Interviewer: The target is an XdhC family protein from Sulfuriflexus mobilis: MLIIGAGELARRVAQLALMLDYAVTLCDPRPEYVNGWEVEGTVQVSTAPETFLPAFAPDPQTVVLALAHAPQLEDAALAAALQTKAFYIGALGSQKNQQARLQRLQRMGLSPQQRARLHGPVGLDIGSRTPAEIAIAITAALIAARNTAAQTLPQTARQHG

The starting design is a 63-residue minibinder: PPSPERRREAAEELRRPEERERVRRALERLKQGKGTPEYERIYDEFYWAFRYFDEEELEELLR

The predicted pose of the binder on its target:
């Protein structure tokens, strides 16, 4: 799992993802955002997310989550991720924020099929209130997506325990 | 896309005086701290509302 943005929601998602046997990488090039990150078992990377994404080499078991709510940090990385075989790519924001993001991605040259792969607002719509409950809704969406994709993919999942 | 039912439920919650005041104060703090870790922390805390309404829509609802 690649998480973009070292925030409180990202911390909760990382903790839950580790419980689900994901390998978790946090990517945030902004030093003041990462200074408080203490999720044991995560790999931290301080390069720009769009620069790091080729080295991360997303595959069909890969999740990419943009959790910084910062388009200037996230848009190029999301565009790159949507051109990979990652099975789940998601981003924060309202439906209106998502529509604006999809228009920016279109101007960057992504096809309708590529843009349709972006999950936003990320997480199951279950009435979550707290950051912890929102993180549960996000990780539940990953479980649901994995089960649908597993009907068409090999049984050797990277996060399989 | 979020369900119309969940969006309506969020709008009803924002009509409660306690929640209305909490979100109004959050919006004021967001204006002061844009592009900072504080901004993102507030956004995360209130994502239950921001997933249904952007800042502009929330300002209209809380007017």
């Amino acid at each position: 799992m690649l998480i973009i943005g070292a925030g409180e929601l990202a911390r909760r998602v990382a903790q839950l993802a580790l419980m689900l046997d994901y390998a978790v990488t946090l990517c945030d090039p902004r030093p003041e955002y990462v200074n408080g990150w203490e999720v044991e078992g995560t790999v931290q990377v301080s390069t720009a997310p769009e620069t790091f994404l080729p080295a991360f080499a997303p595959d069909p078991q890969t999740v990419v989550l943009a959790l910084a709510h910062a388009p200037q940090l996230e848009d190029a990385a999301l565009a790159a991720a949507l051109q990979t075989k990652a099975f789940y790519i998601g981003a924060l924001g309202s439906q209106k924020n998502q529509q604006a993001r999809l228009q920016r991605l279109q101007r960057m040259g992504l096809s309708p099929q590529q843009r349709a792969r972006l999950h936003g607002p990320v997480g199951l719509d279950i009435g979550s209130r707290t950051p912890a409950e929102i993180a549960i809704a996000i990780t539940a969406a990953l479980i649901a997506a994995r089960n649908t994709a597993a009907q068409t993919l090999p049984q050797t999942a990277r996060q399989h325990g | 896309p979020p369900s119309p039912e969940r969006r309506r439920e969020a709008a009803e919650e924002l009509r409660r005086p306690e929640e209305r005041e909490r979100v109004r104060r959050a919006l004021e703090r967001l204006k002061q701290g844009k592009g900072t870790p504080e901004y993102e922390r507030i956004y995360d805390e209130f994502y239950w509302a921001f997933r249904y309404f952007d800042e502009e829509e929330l300002e209209e609802l809380l007017r």

Where does it sit?

Designer: Its third helix lies across target Leu9, Tyr33, His69 and the loop from Leu92 to Ser94. Its N-terminal region meets the target loop from Pro121 to Arg129, and acidic residues further along reach target Lys96. All structures and outcomes here are computed predictions, not measurements.

Interviewer: The first step puts aspartate in place of Glu19 and glycine in place of Asp54 in the binder. What happens?

Designer: The originals form salt bridges with target Arg129 and Lys96, respectively. The pair is predicted to be damaging, and no reliable binding pose emerges. Shortening one acid and removing the other may weaken both bridges.

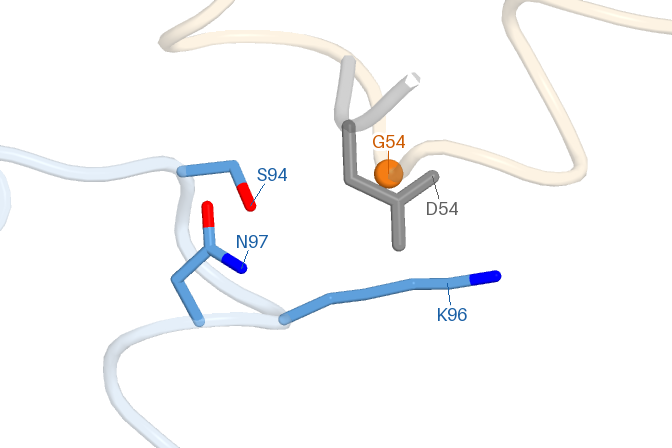
Glycine in place of Asp54 near target Ser94, Lys96 and Asn97, with old in gray, new in orange and target residues in blue. Each close-up shows one of several predicted models, with close polar atoms joined by dashes; a bond that most other predictions lack is treated as absent in the text.

Interviewer: What about histidine in place of Glu45 and isoleucine in place of Tyr47?

Designer: Glu45 grazes target Arg129 and Pro131, while Tyr47 rests against target Leu92, Gly93 and Ile134 and hydrogen-bonds to the Gly93 backbone. These replacements are predicted to be tolerated, without gain, so neither is kept. Ile47 contacts target Leu9 and Ile134, and that hydrophobic packing may offset the lost bond.

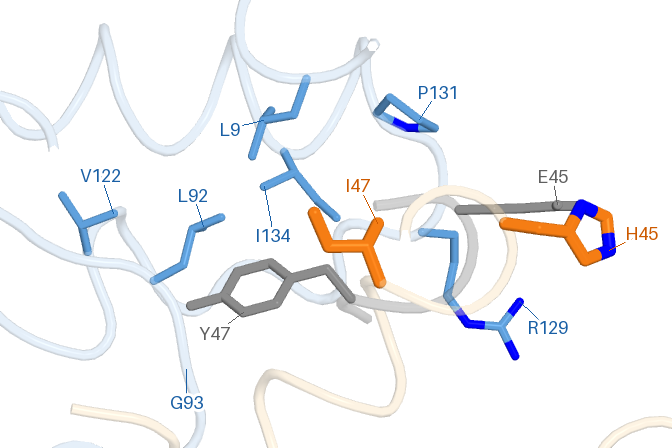
Isoleucine in place of Tyr47 and histidine in place of Glu45, with target Leu9, Leu92, Arg129 and Ile134.

Interviewer: And valine in place of Pro2?

Designer: Pro2 lies against target Gln95 and Pro121. The prediction is neutral, leaving the start as the running best. Valine retains only the Gln95 contact, which apparently suffices.

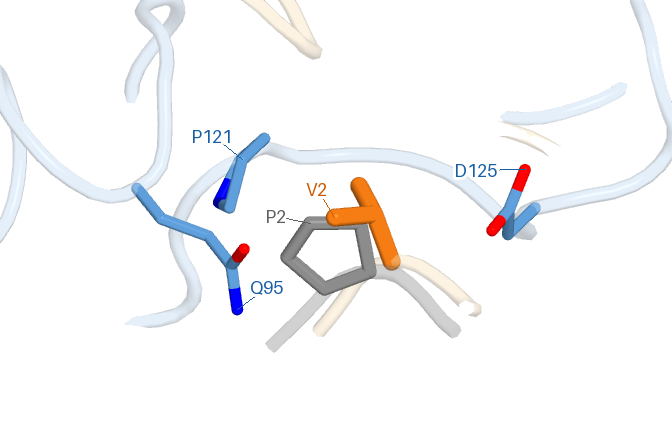
Valine in place of Pro2, with target Gln95, Pro121 and Asp125.

Interviewer: Lysine in place of Asp44, with glutamine in place of Glu45?

Designer: Asp44 hydrogen-bonds to the backbone of target Glu8 and Leu9, whereas Glu45 is peripheral. This step is predicted to be damaging, and the binder's placement becomes uncertain. Backbone amides near a helix's start welcome a carboxylate, so lysine is the likelier culprit, though it is not isolated.

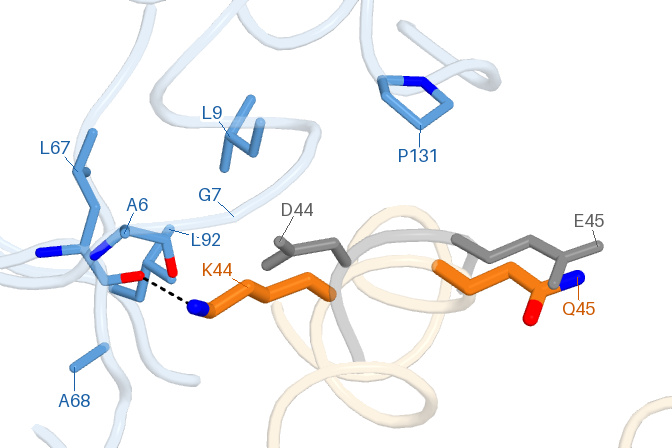
Lysine in place of Asp44 and glutamine in place of Glu45, with target Gly7, Leu9 and Pro131.

Interviewer: How do serine in place of Thr36 and tryptophan in place of Phe50 fare?

Designer: The originals hydrogen-bond through their backbones to target Tyr33 and Ser94, respectively. Together the replacements are predicted to be damaging. Serine keeps its bond, but tryptophan only brushes Ser94, and binder Pro2 and Ser3 lose their contacts. The larger ring may shift the binder.

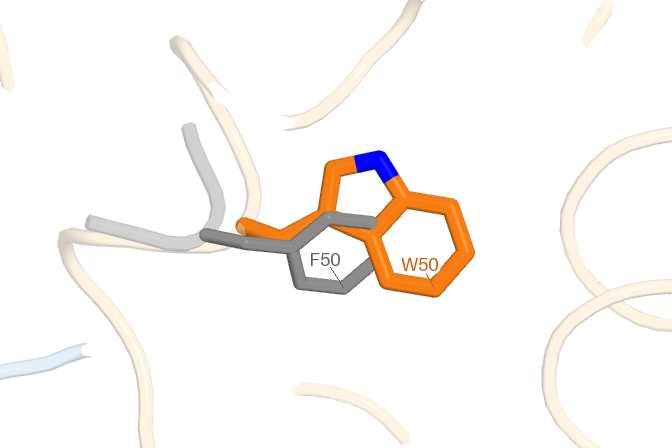
Tryptophan in place of Phe50, with no target residue near enough to draw.

Interviewer: What does glutamine in place of Glu57 do?

Designer: Glu57 only skims target Lys96. The replacement is predicted to be damaging. Glutamine skims it too, while binder Pro2 loses target Pro121. The contacts explain little, though weaker attraction to the lysine is plausible.

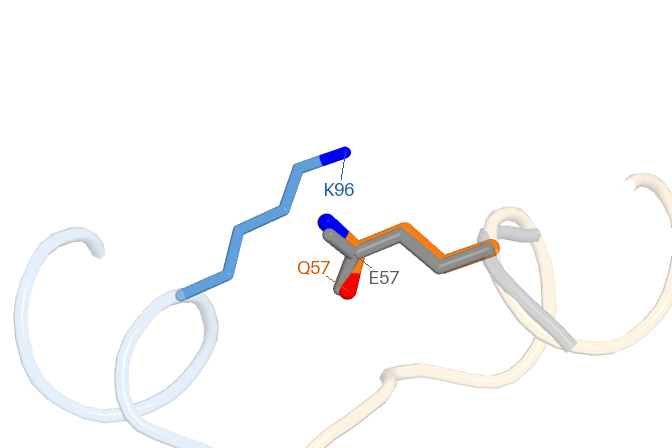
Glutamine in place of Glu57, with target Lys96.

Interviewer: Next, threonine in place of Arg51 and tyrosine in place of Asp54?

Designer: Arg51 hydrogen-bonds to the backbone of target Gly123 and Leu124, and Asp54 pairs with target Lys96. This is predicted to be severely damaging, with no dependable pose. Threonine probably cannot reach those carbonyls, and tyrosine removes a charge, so either could contribute.

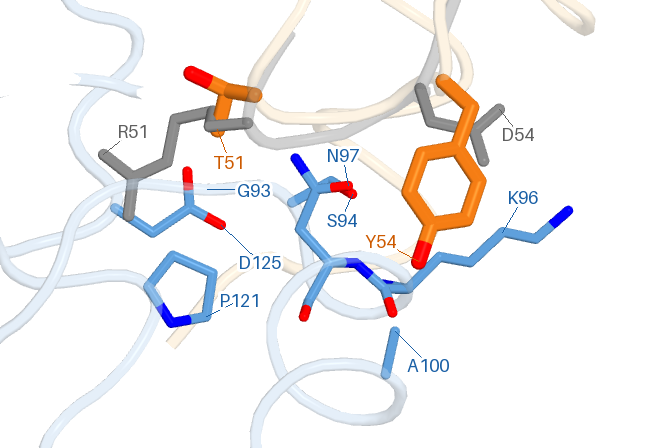
Threonine in place of Arg51 and tyrosine in place of Asp54, with target Ser94, Lys96, Pro121 and Asp125.

Interviewer: And glutamine in place of Glu56?

Designer: Glu56 also forms a salt bridge with target Lys96. Glutamine is predicted to be tolerated, though no better, and is not kept. It makes no lasting contact, suggesting that this bridge is dispensable.

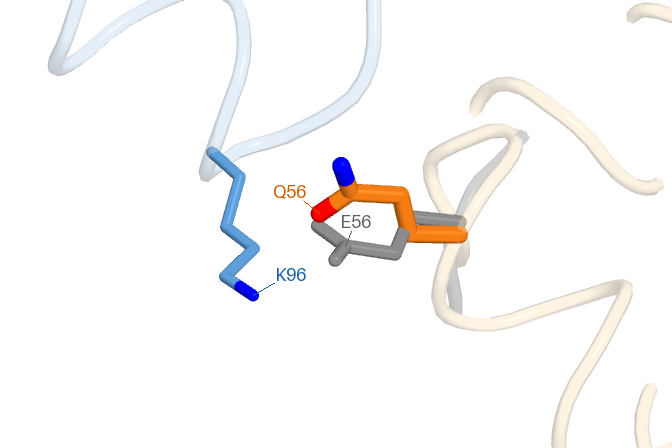
Glutamine in place of Glu56, with target Lys96.

Interviewer: What about isoleucine in place of Arg6?

Designer: Arg6 lies along target Asp125 and Ile126 and hydrogen-bonds to the Asp125 backbone. Here the predicted effect is damaging. Isoleucine preserves the packing but cannot donate that bond, a likely cause, and the bridge from binder Glu19 to target Arg129 also disappears.

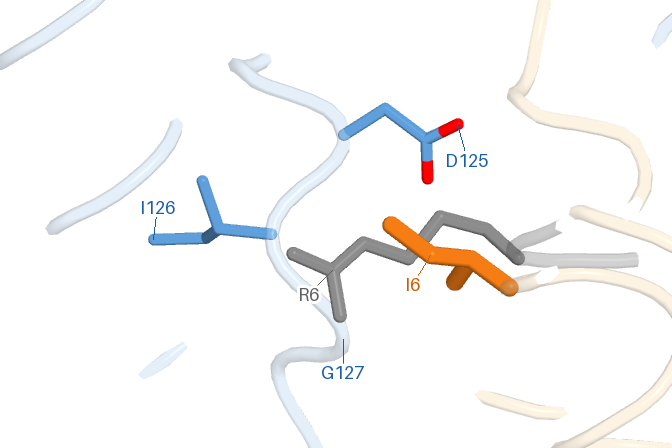
Isoleucine in place of Arg6, with target Asp125, Ile126 and Gly127.

Interviewer: Arginine in place of Pro1, with isoleucine in place of Tyr43?

Designer: Pro1 hardly reaches target Gln95. Tyr43 contacts target His69 and Leu92 and hydrogen-bonds to the histidine. The combination is predicted to be damaging. Arg1 finds no steady partner, and Ile43 keeps only the His69 packing, so losing the phenol may be the cost.

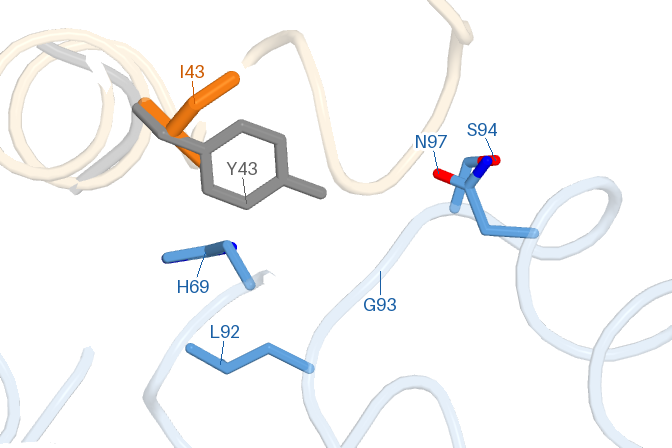
Isoleucine in place of Tyr43, with target His69, Leu92 and Gly93.

Interviewer: How about alanine in place of Arg8 and threonine in place of Glu40?

Designer: Arg8 has no stable target contact. Glu40 forms a salt bridge with target Arg30 and touches target Tyr33 and Ala68. This step is predicted to be advantageous and becomes the running best. Thr40 hydrogen-bonds to Tyr33 and rests against it, while Ala8 stays clear of the target. A short polar group may fit better, although alanine could also help its helix.

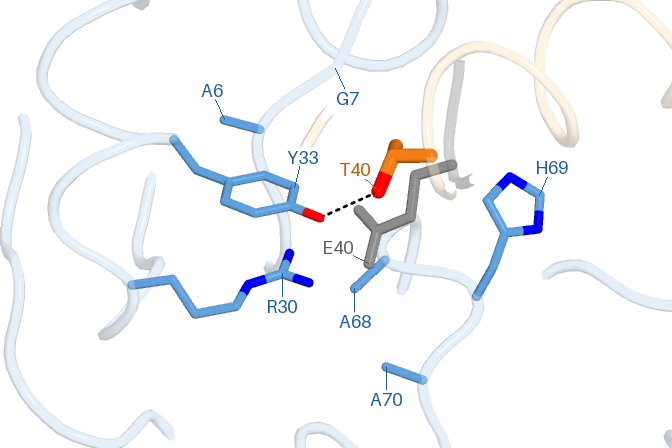
Threonine in place of Glu40, with target Arg30, Tyr33 and Ala68.

Interviewer: On that design, valine in place of Pro2 and methionine in place of Leu30?

Designer: Pro2 now touches target Gln95, and Leu30 has no steady target partner. The pair is predicted to be advantageous, and both carry forward. Val2 meets target Pro121, while binder Tyr39 and Tyr43 gain packing against target His69 and Leu92. Valine alone is neutral in the starting design, so methionine or the changed background may matter.

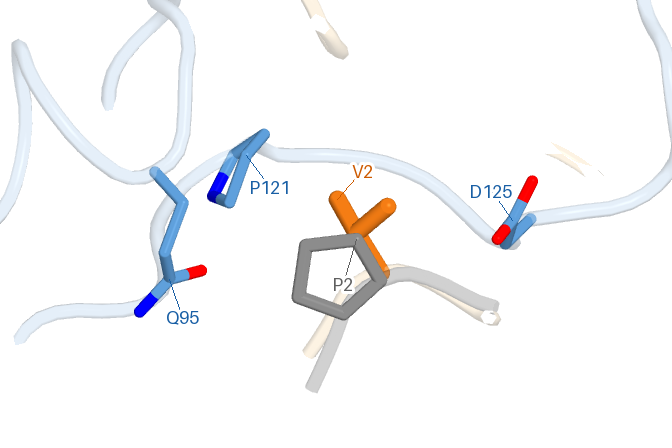
Valine in place of Pro2, with target Gln95, Pro121 and Asp125.

Interviewer: And threonine in place of Gly33?

Designer: This glycine, in the binder's second helix, makes no persistent target contact. Its replacement is predicted to be advantageous and joins the running best. Threonine makes none either, so the contacts do not explain the gain. It might restrict backbone flexibility.

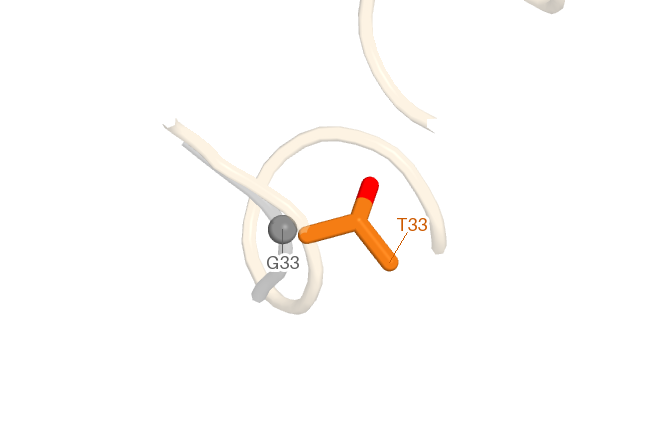
Threonine in place of Gly33, with no target residue near enough to draw.

Interviewer: What follows from proline in place of Lys34 and alanine in place of Asp44?

Designer: Lys34 is off the interface, and Asp44 still bonds to the backbone of target Glu8 and Leu9. The step is predicted to be damaging. Alanine only grazes those residues, again suggesting a need for the carboxylate, though proline might also distort the binder's loop.

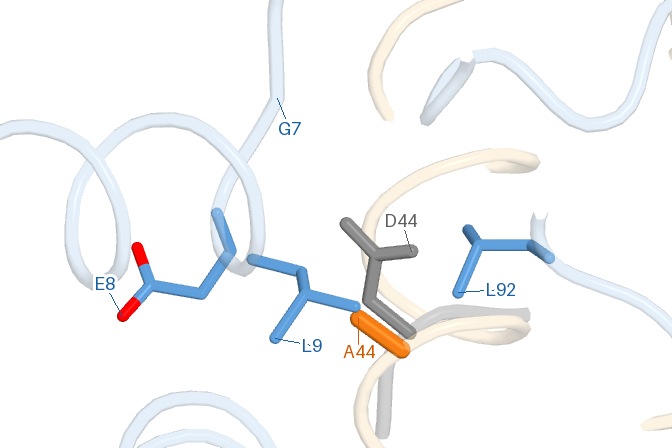
Alanine in place of Asp44, with target Gly7, Glu8, Leu9 and Leu92.

Interviewer: Phenylalanine in place of Pro37, with alanine in place of Glu57?

Designer: Pro37 sits against target Glu32 and Tyr33, and Glu57 now leans on target Lys96. These replacements are predicted to be damaging. Phe37 contacts target Gly7 and Tyr33, while Ala57 loses the lysine. Both steps that neutralize Glu57 fare worse, hinting that its charge matters, but phenylalanine may share the blame.

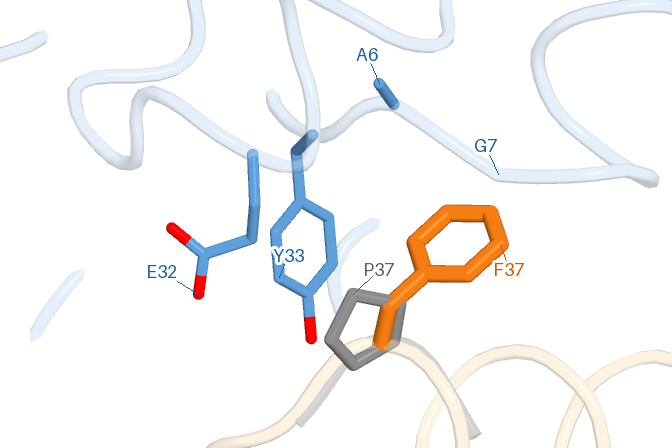
Phenylalanine in place of Pro37, with target Gly7, Glu32 and Tyr33.

Interviewer: What about tyrosine in place of Phe53?

Designer: Phe53 makes glancing contact with target Ser94. Tyrosine is predicted to be tolerated, leaving the running best unchanged. Its contact is equally faint, so the hydroxyl seems to add little.

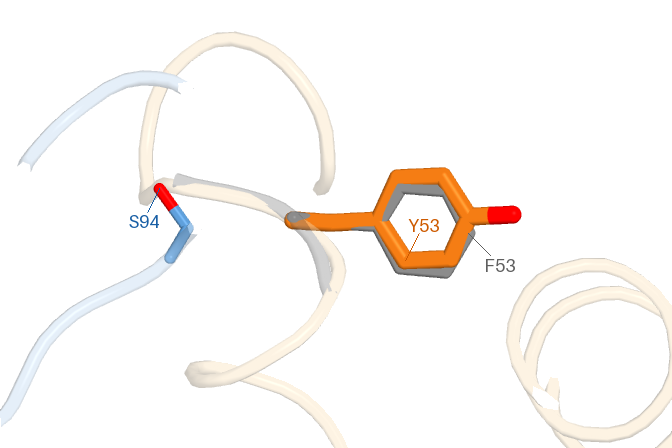
Tyrosine in place of Phe53, with target Ser94.

Interviewer: And glutamate in place of Arg6, with asparagine in place of Tyr43?

Designer: Arg6 spans target Asp125 to Gly127, and Tyr43 engages target His69 and Leu92. The predicted result is severely damaging. Glu6 brings negative charge beside Asp125, Asn43 keeps only the His69 packing, and both hydrogen bonds vanish. Repulsion probably compounds the lost contacts.

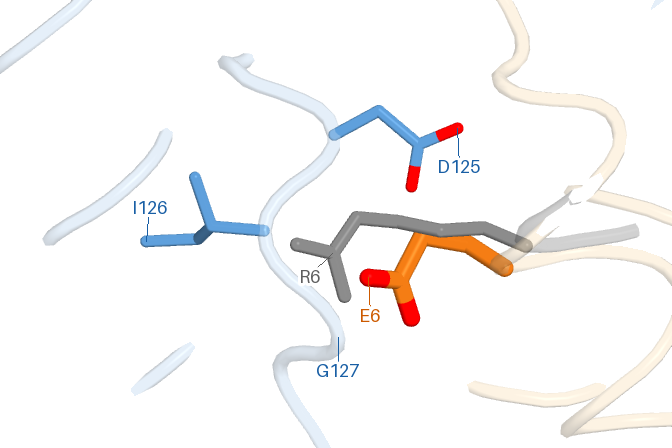
Glutamate in place of Arg6, with target Asp125, Ile126 and Gly127.

Interviewer: How does asparagine in place of Asp54 fare?

Designer: In the running best, Asp54 touches target Lys96 without a salt bridge. Asparagine is predicted to be tolerated, with no gain, and is not kept. It just brushes target Ser94, Lys96 and Asn97, while binder Arg6 gains a salt bridge to target Asp125, which may compensate.

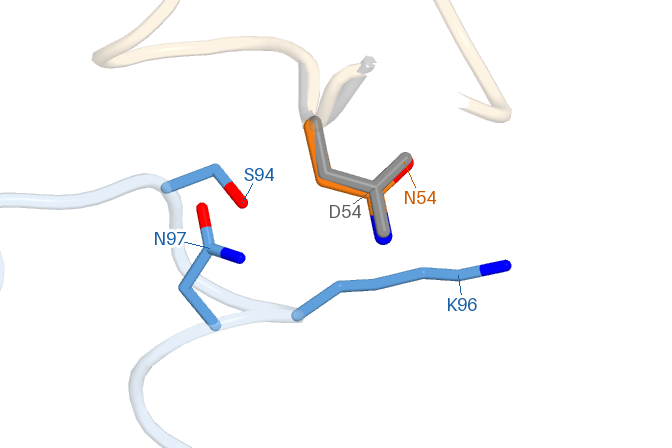
Asparagine in place of Asp54, with target Ser94, Lys96 and Asn97.

Interviewer: Which design is best overall?

Designer: The one carrying Val2, Ala8, Met30, Thr33 and Thr40, predicted to be far better than the start, with a confidently modelled interface: PVSPERRAEAAEELRRPEERERVRRALERMKQTKGTPEYTRIYDEFYWAFRYFDEEELEELLR

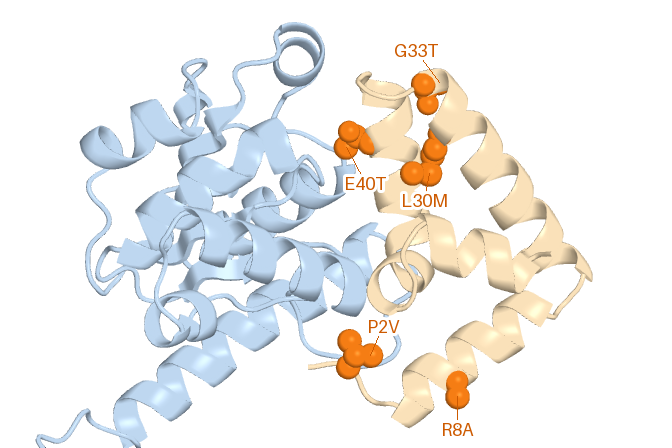
The final complex, with the target pale blue, the binder pale orange and side chains that differ from the start as orange spheres.

Interviewer: What does this target want from a binder?

Designer: The predictions favor side chains that hydrogen-bond to its exposed backbone: arginine at binder position 6 for target Asp125, aspartate at 44 for target Glu8 and Leu9, and arginine at 51 for target Gly123 and Leu124. They also favor tyrosine at 43 against target His69, threonine at 40 beside target Tyr33, and glutamate at 57 near target Lys96. Of these, only positions 6 and 57 have support from single replacements. Away from the interface, threonine is favored over glycine at binder position 33.

Binder position 47 appears to accept either tyrosine or isoleucine for packing, and positions 2, 53, 54 and 56 allow modest changes. The predictions argue against an acid facing target Asp125, lysine or alanine at binder position 44, shorter side chains at 6, 43 or 51, and probably extra bulk at 50.